A single tryptophan, next to a glycine in a surface loop and followed by two alanines and a tyrosine, was the most distinctive residue of the site studied here, on a bacterial nitroreductase. Around it lay small and greasy loop residues, exposed backbone and several arginines. The binder was a 78-residue miniprotein. Every structure and every outcome below was computed, not measured, and experiments might well disagree.

Target, nitroreductase: MQLRELVLKNRSVRRFRQDQAVAMAQLESLLDLARNTASAGNLQPLRYVLSTDPGKNAEIFSCLGWAAYLADWPGPSEGERPAAYIVICHDAGVAPKVDCDHGIAAQTILLGAAEAGLSGCMLASVNRNKLARVLNLPESLPILLVLALGRAAEQVVLEELPADGSIRYWRDQQGLHHVPKRGLGEIIAARYAGPTEKA
Binder, starting design: SLAELFRRAALELLEEKGGVQNEADREFLALLDDPDRVAFAGRFARRQAEGPDDESFREAIRDMVDNAADYLGLGFNY

In silico complex, binder last:
């Protein structure tokens, strides 16, 4: 098991090799992982729309906002757009709220994608009314999150926070995408260690 | 600027719907104080507008104000 390697390999990629198709069976395999993950009260309130069709993908793409901190970048150009999408919906008839379920499922899907040599990102800036029409979704299935998938056409590296503490990601002049991460000590609020002996 | 037109229209439209009425409205109002988020929102609304005219742009902004969490979410970056 190489969980650390998968977690470090799984980066938010927003440019893809659009001409490299993703098979529907690959998306179904990722959902088989997701359906086995934790769910509040075991309610399993998530429903999914899967797309590998180029025409439908273009319609889905038209509903999406990309990378708020890349001020001059409107999203990937034709040829670099996702080859597949998984749209995560909430079955409102199953539960009134979905607190953590879609985050757990989405991360599982993207780790599985990384293991299979794919990359992706989670898109939360979505024209949900338009997308619901594009997907013919009833009002009983509100959209929670969009996963974009494909083979990566960019590289992402992790950084320490800069001196000013900014967490904003950026692209350098070579097109490399940089993501600052808080240090381990910063994210630990408290420790209550048991007794230990010196070796 | 597209960002300034967005911010002004968004504030007007929030007031038209009755002002801040819930947590999503408060989060939306706070997001308007981030220049990068406003610039992004303006470009996004322009792209979602059904036509090039000011009325179409305003209607796209109205949809975003009515559904702010849908459009102005930060996304997940990892």
């Amino acid at each position: 098991m190489q969980l650390r390697e998968l977690v470090l390999k799984n980066r938010s990629v927003r440019r893809f090799r659009q001409d490299q198709a993703v098979a529907m069976a690959q998306l179904e395999s990722l959902l088989d992982l997701a359906r086995n993950t934790a769910s509040a009260g075991n309610l399993q309130p998530l429903r999914y729309v899967l797309s590998t069709d180029p025409g439908k993908n273009a319609e889905i793409f038209s509903c999406l906002g990309w990378a708020a901190y890349l001020a001059d970048w409107p999203g990937p150009s034709e040829g670099e757009r996702p080859a597949a999408y998984i749209v995560i919906c909430h079955d409102a008839g199953v539960a009134p709220k979905v607190d953590c379920d879609h985050g757990i499922a989405a991360q599982t899907i993207l780790l599985g994608a990384a293991e299979a040599g794919l990359s992706g990102c989670m898109l939360a800036s979505v024209n949900r009314n338009k997308l619901a029409r594009v997907l013919n979704l009833p009002e009983s299935l509100p959209i929670l999150l969009v996963l974009a998938l494909g083979r990566a056409a960019e590289q992402v590296v992790l950084e320490e926070l800069p001196a000013d503490g900014s967490i904003r990601y950026w692209r350098d002049q070579q097109g490399l995408h940089h993501v600052p991460k808080r240090g381990l000590g910063e994210i630990i609020a408290a420790r209550y260690a048991g007794p230990t002996e010196k070796a | 600027s597209l960002a300034e037109l967005f911010r002004r229209a968004a504030l007007e439209l929030l007031e038209e719907k009755g002002g801040v009425q819930n947590e999503a409205d408060r989060e939306f109002l706070a997001l308007l104080d981030d220049p990068d988020r406003v610039a992004f929102a303006g470009r996004f609304a322009r792209r979602q507008a059904e036509g090039p005219d000011d009325e179409s742009f305003r209607e796209a902004i109205r949809d975003m104000v009515d559904n702010a969490a849908d459009y102005l979410g930060l996304g997940f970056n990892y």

The tryptophan is W66 of the target. In the starting design, helix 3 of the binder faced its loop: F40 packed on G65, W66, A68 and S125, F44 on C63, L64, G65, S125 and V126, and D36 formed a salt bridge with R168. The binder's C-terminal tail, from D70 to Y78, ran along target residues S12 and M122 to R128.

The first design carried G42A, on helix 3. G42 had made no steady contact with the target. Predicted affinity increased, and A42 joined the parent. The new residue made no steady contact either, so the gain probably came from within the binder: alanine suits a helix better than glycine does.

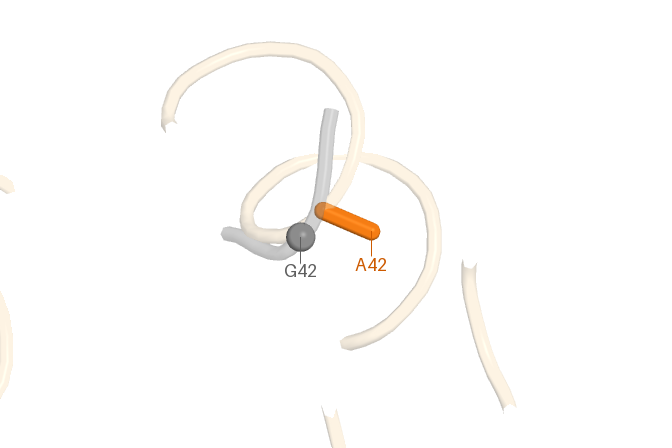
Close-up of G42A, with the old side chain in gray and the new one in orange; no target residue, which would be blue, is close enough to be drawn. Throughout, dashed lines are the polar contacts of just the one model drawn; the description keeps to bonds found in a majority of the models.

R47L came next, also on helix 3, where the side chain of R47 hydrogen-bonded to the backbone of the target's L64. The change was predicted to weaken binding severely, and the parent stayed. The model could not place L47 reliably. Leucine cannot form the lost hydrogen bond, which may be part of the reason.

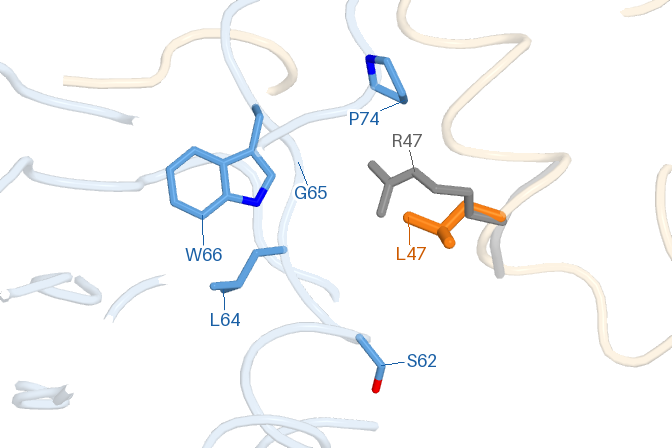
Close-up of R47L, laid onto the earlier design's pose, near target residues S62, L64, G65, W66 and P74.

Y78Q altered the last residue of the tail. Y78 had packed on N10, R11, S12, L110 and M122 of the target, while its backbone bonded to S12. The modelled interaction was essentially unchanged in strength, and the parent was kept. Q78 held the backbone bonds to S12 and the packing on N10 and R11, and its side chain bonded to N10 and Q107. Those polar contacts may have made up for the lost packing.

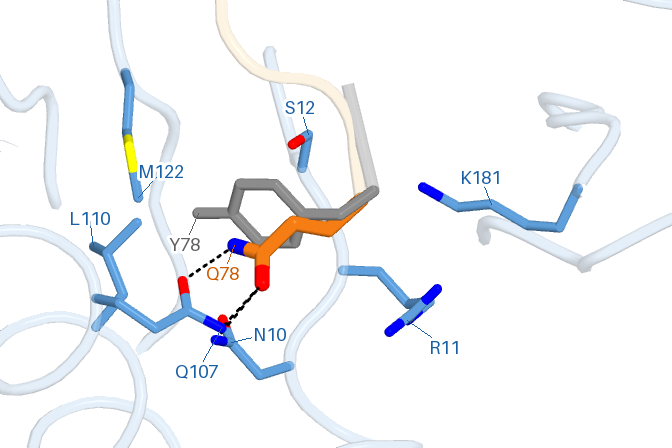
Close-up of Y78Q, with target residues including N10, R11, S12, Q107 and M122.

In L72F, the change fell in the tail at a leucine that only grazed the target's S125. The modelled interface probably deteriorated, though the call was uncertain, and the change was dropped. F72 lightly touched A124 and S125. Elsewhere, the binder's R43 gained hydrogen bonds to the backbone of L70 and W73, and R47 gained one to that of F61. These contacts do not explain a loss.

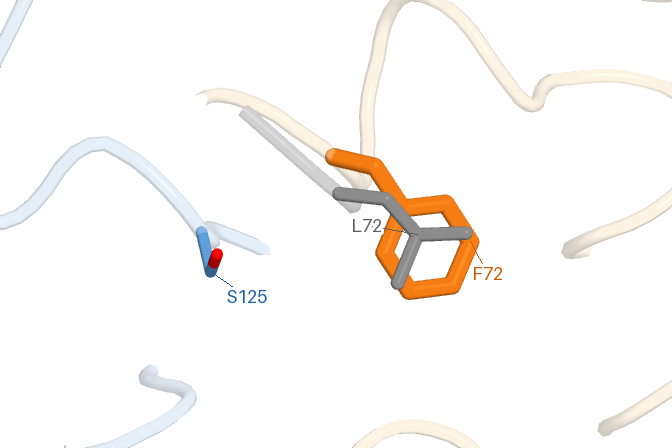
Close-up of L72F beside the target's S125.

F44N replaced the helix 3 phenylalanine that packed on C63, L64, G65, S125 and V126. Predicted affinity decreased drastically, leaving the parent as it was. No trustworthy position emerged for N44. A small polar side chain probably could not replace the aromatic ring against this largely nonpolar patch.

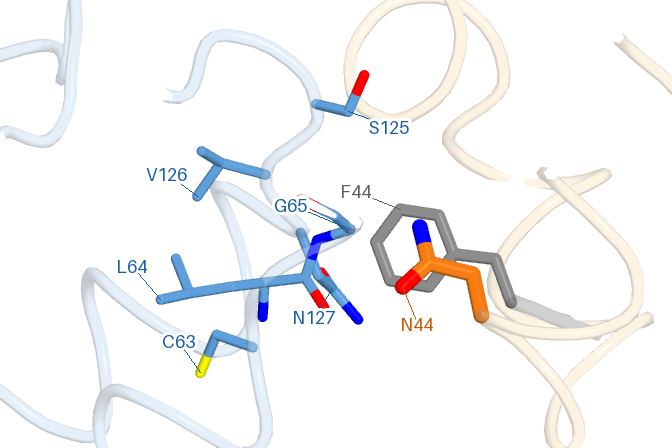
Close-up of F44N, with target residues including C63, L64, G65, S125 and V126.

D36E kept the negative charge but lengthened the side chain at the start of helix 3, where D36 packed on Y69 and R168 and formed a salt bridge with R168. The modelled interaction got weaker, and D36 was retained. E36 still paired with R168 and packed on Y69, but the binder's F44 lost its packing on C63. With the charge unchanged, the extra length is the likelier culprit.

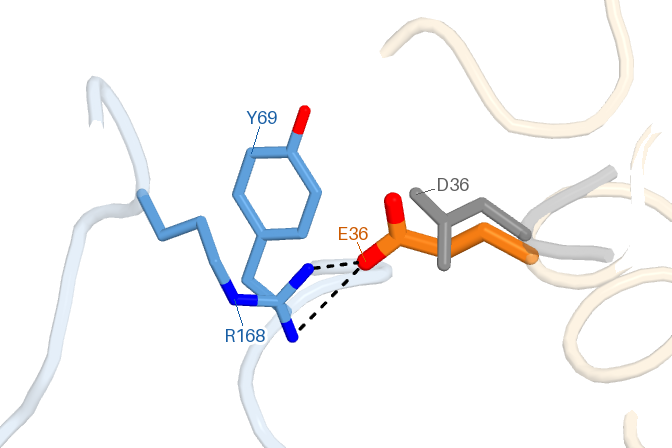
Close-up of D36E, the old binder laid onto the new pose, with target residues Y69 and R168.

Four changes then arrived together: N22D, L29A, E50P and F76L. N22 and E50, in loops, and L29, in helix 2, had no steady target contact. F76, in the tail, packed on M122 and L145, and its backbone bonded to S12. The modelled interface improved greatly, and all four joined G42A in the parent. L76 only skimmed A124 and S125, and R47 lost its bond to L64, yet the tail had resettled. Y78 now packed on M122 and L145, while the side chain of N77 bonded to S125 and to the backbone of G65, W66, A124 and S125. The smaller residue at 76 may have allowed this, but no single change can be credited.

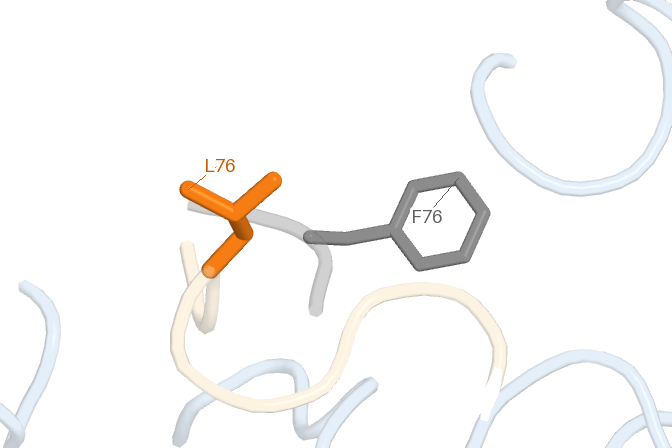
Close-up of F76L, the old binder laid onto the new pose; no target residue is close enough to be drawn.

On this new parent, D36I replaced the aspartate that packed on Y69 and paired with R168. Predicted affinity held about level, so the parent was not replaced. I36 packed on A68, Y69 and R168, and this nonpolar contact may have offset the missing salt bridge.

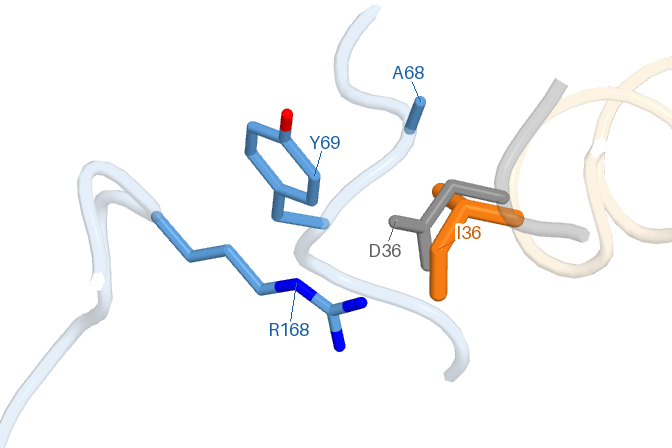
Close-up of D36I, with target residues A68, Y69 and R168.

L76Y put a large aromatic residue where L76 brushed A124 and S125. The change was predicted to weaken binding very strongly, and L76 stayed. Y76 made the same faint contacts as before, so the contacts do not account for the result; the added bulk is only a possible cause.

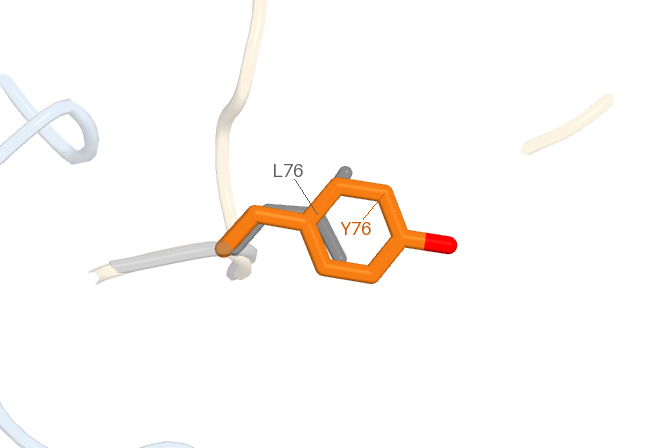
Close-up of L76Y in the binder's tail; no target residue is close enough to be drawn.

F40K changed the helix 3 phenylalanine that now packed on G65, A67, A68 and S125. The modelled interface deteriorated sharply, and F40 was kept. K40 had no dependable placement. A charged side chain probably suits these small, mostly nonpolar residues poorly.

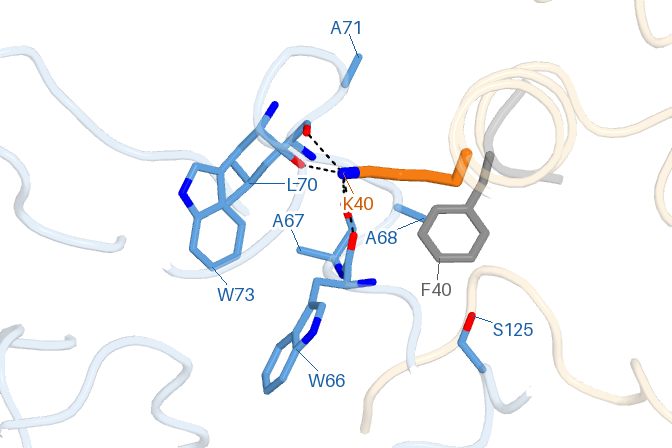
Close-up of F40K, with target residues including W66, A67, A68, A71 and S125.

The next design combined F40H, F44E, D70N and Y78F. In the parent, F40 packed as just described and F44 on C63, L64, G65 and N127. D70 packed on N129 and bonded through its backbone to R128, while Y78 packed on M122 and L145 and made backbone bonds to S12 and M122. Predicted affinity fell steeply, and none of the four was adopted. H40 packed on G65, W66 and A68 and bonded to S125, but E44 merely grazed L64 and G65. N70 added side-chain bonds to N127 and to the backbone of R128 and N129, and F78 kept the contacts of Y78. Elsewhere, Q48 lost its bond to the backbone of S62, and Y71 its bond to N127. The charged E44 is a plausible contributor, though its share was not isolated.

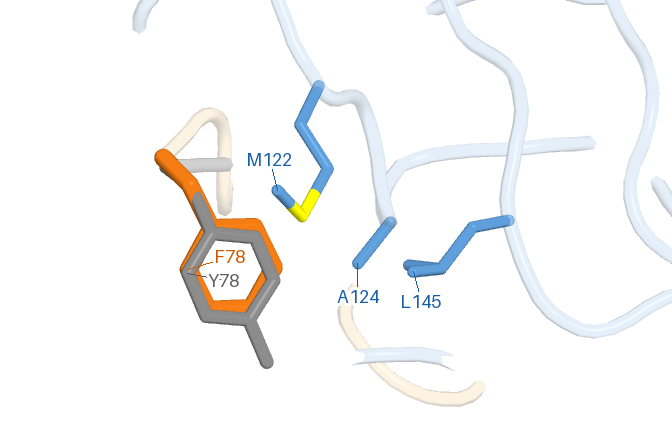
Close-up of Y78F, with target residues M122, A124 and L145.

D36L returned to the aspartate that packed on Y69 and paired with R168. The modelled interaction became weaker, and the parent held. L36 packed on A68 and Y69 but, unlike I36, not on R168. Losing the charge pair without that added packing may explain the drop.

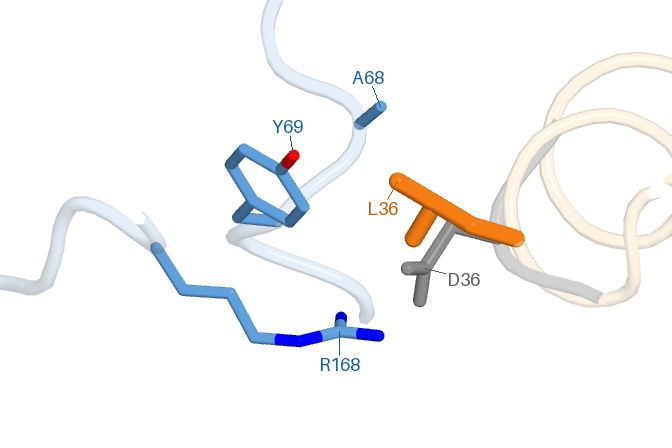
Close-up of D36L, with target residues A68, Y69 and R168.

A68P, G73D, G75F and L76Y were then combined in the binder's tail region. The binder's own A68 had no steady contact; G73 and L76 lightly touched A124 and S125, and the backbone of G75 bonded to S125. Binding was predicted to weaken drastically, and all four were discarded. P68 and Y76 made no steady contact, and D73 only brushed A124. F75 packed on the target's A68 and Y69, but the G75 bond was gone, D36 lost its packing on Y69, and F44 shifted from C63 to S125 and V126. L76Y had been harmful alone in the model, so it may have contributed; the other three remain unresolved.

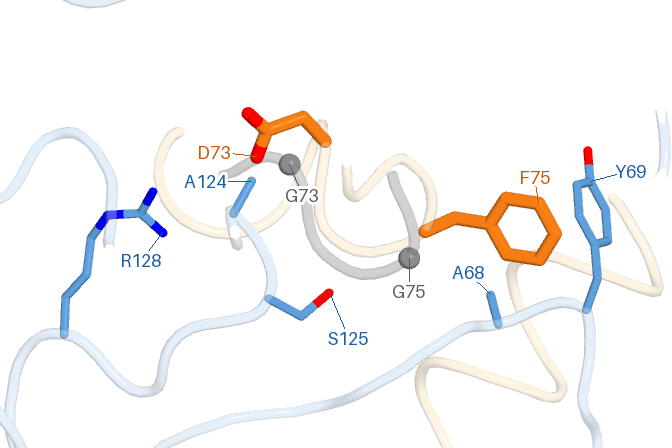
Close-up of G75F and G73D, with target residues A68, Y69, A124, S125 and R128.

Another design joined D36N, R43E, N77H and Y78K. D36 paired with R168, and the side chain of R43 bonded to the backbone of the target's A68 and packed on A71. N77 made its several bonds to the G65–W66 and A124–S125 stretches, and Y78 covered M122 and L145. The modelled interface worsened severely, and the parent remained. None of the four new residues could be placed with confidence. A charged lysine is a poor match for M122 and L145, but the separate effects are unknown.

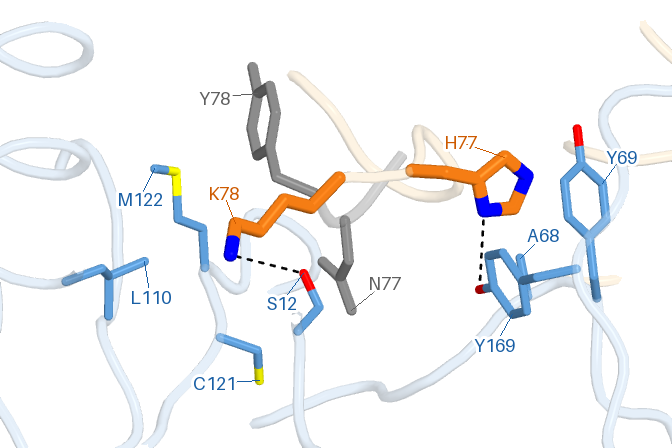
Close-up of N77H and Y78K, with target residues including S12, A68, Y69 and M122.

R43L, D70Y, Y71L and Y78S were also tried together. R43, D70 and Y78 had the parent contacts already described, and Y71 bonded to and packed on N127. Predicted affinity dropped very sharply, so these changes were rejected. The binder shifted on the target. L43 scarcely met A71, Y70 took over the contacts with N127, and L71 packed on V126, R128 and L144. S78 bonded to N10 and S12 and packed on R11, leaving M122 and L145. Serine is probably too small to replace the tyrosine there, though again no change was tested alone in this parent.

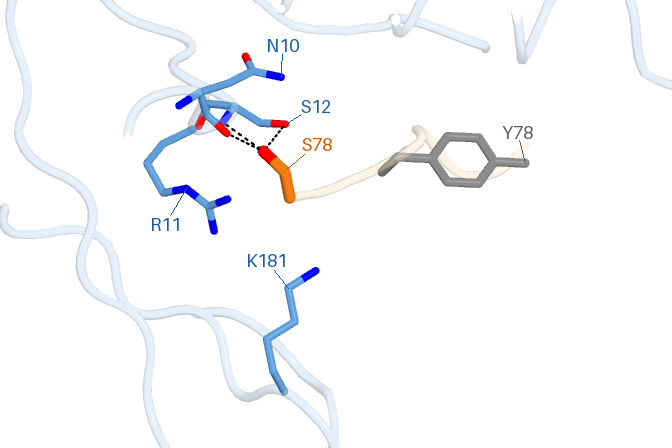
Close-up of Y78S, the old binder laid onto the new pose, with target residues N10, R11, S12 and K181.

The overall best was therefore the parent carrying N22D, L29A, G42A, E50P and F76L, with a predicted affinity far above that of the starting design.

Binder, best design: SLAELFRRAALELLEEKGGVQDEADREFAALLDDPDRVAFAARFARRQAPGPDDESFREAIRDMVDNAADYLGLGLNY

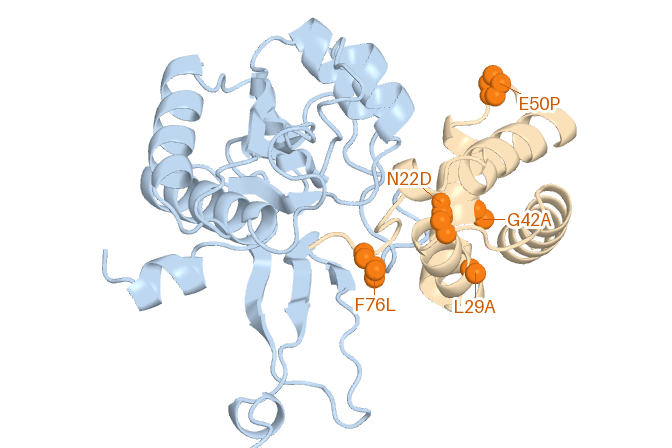
The whole final complex, target in pale blue and binder in pale orange, with the side chains that differ from the start as orange spheres.

The predictions favor a binder that sets aromatic rings on helix 3 against the target's C63–A68 loop and the neighboring S125–N127 stretch. Positions 40 and 44 carried that role: lysine at 40 and asparagine at 44 each failed badly alone, and histidine and glutamate there appeared only in a poor combination. Position 36 favors a short acid facing R168. Isoleucine was predicted to do as well, but glutamate and leucine did worse. R47 should not become leucine, although its bond to L64 was absent from the best model. R43 and Q48 can reach exposed backbone with polar side chains; R43 was changed only in combinations, and Q48 never.

In the tail, N77 served as a polar anchor, and Y78 covered M122 and L145. Phenylalanine kept those contacts at 78, while lysine and serine appeared only in failed combinations; glutamine was neutral, but in the earlier tail arrangement. Leucine is favored over tyrosine at 76, and L72 is probably better left alone. Backbone bonds from D70, L72 and G75 to R128 and S125 also seem worth preserving. Above all, the predictions advise against placing charge or small polar groups where the rings of helix 3 pack, and against bulk at position 76.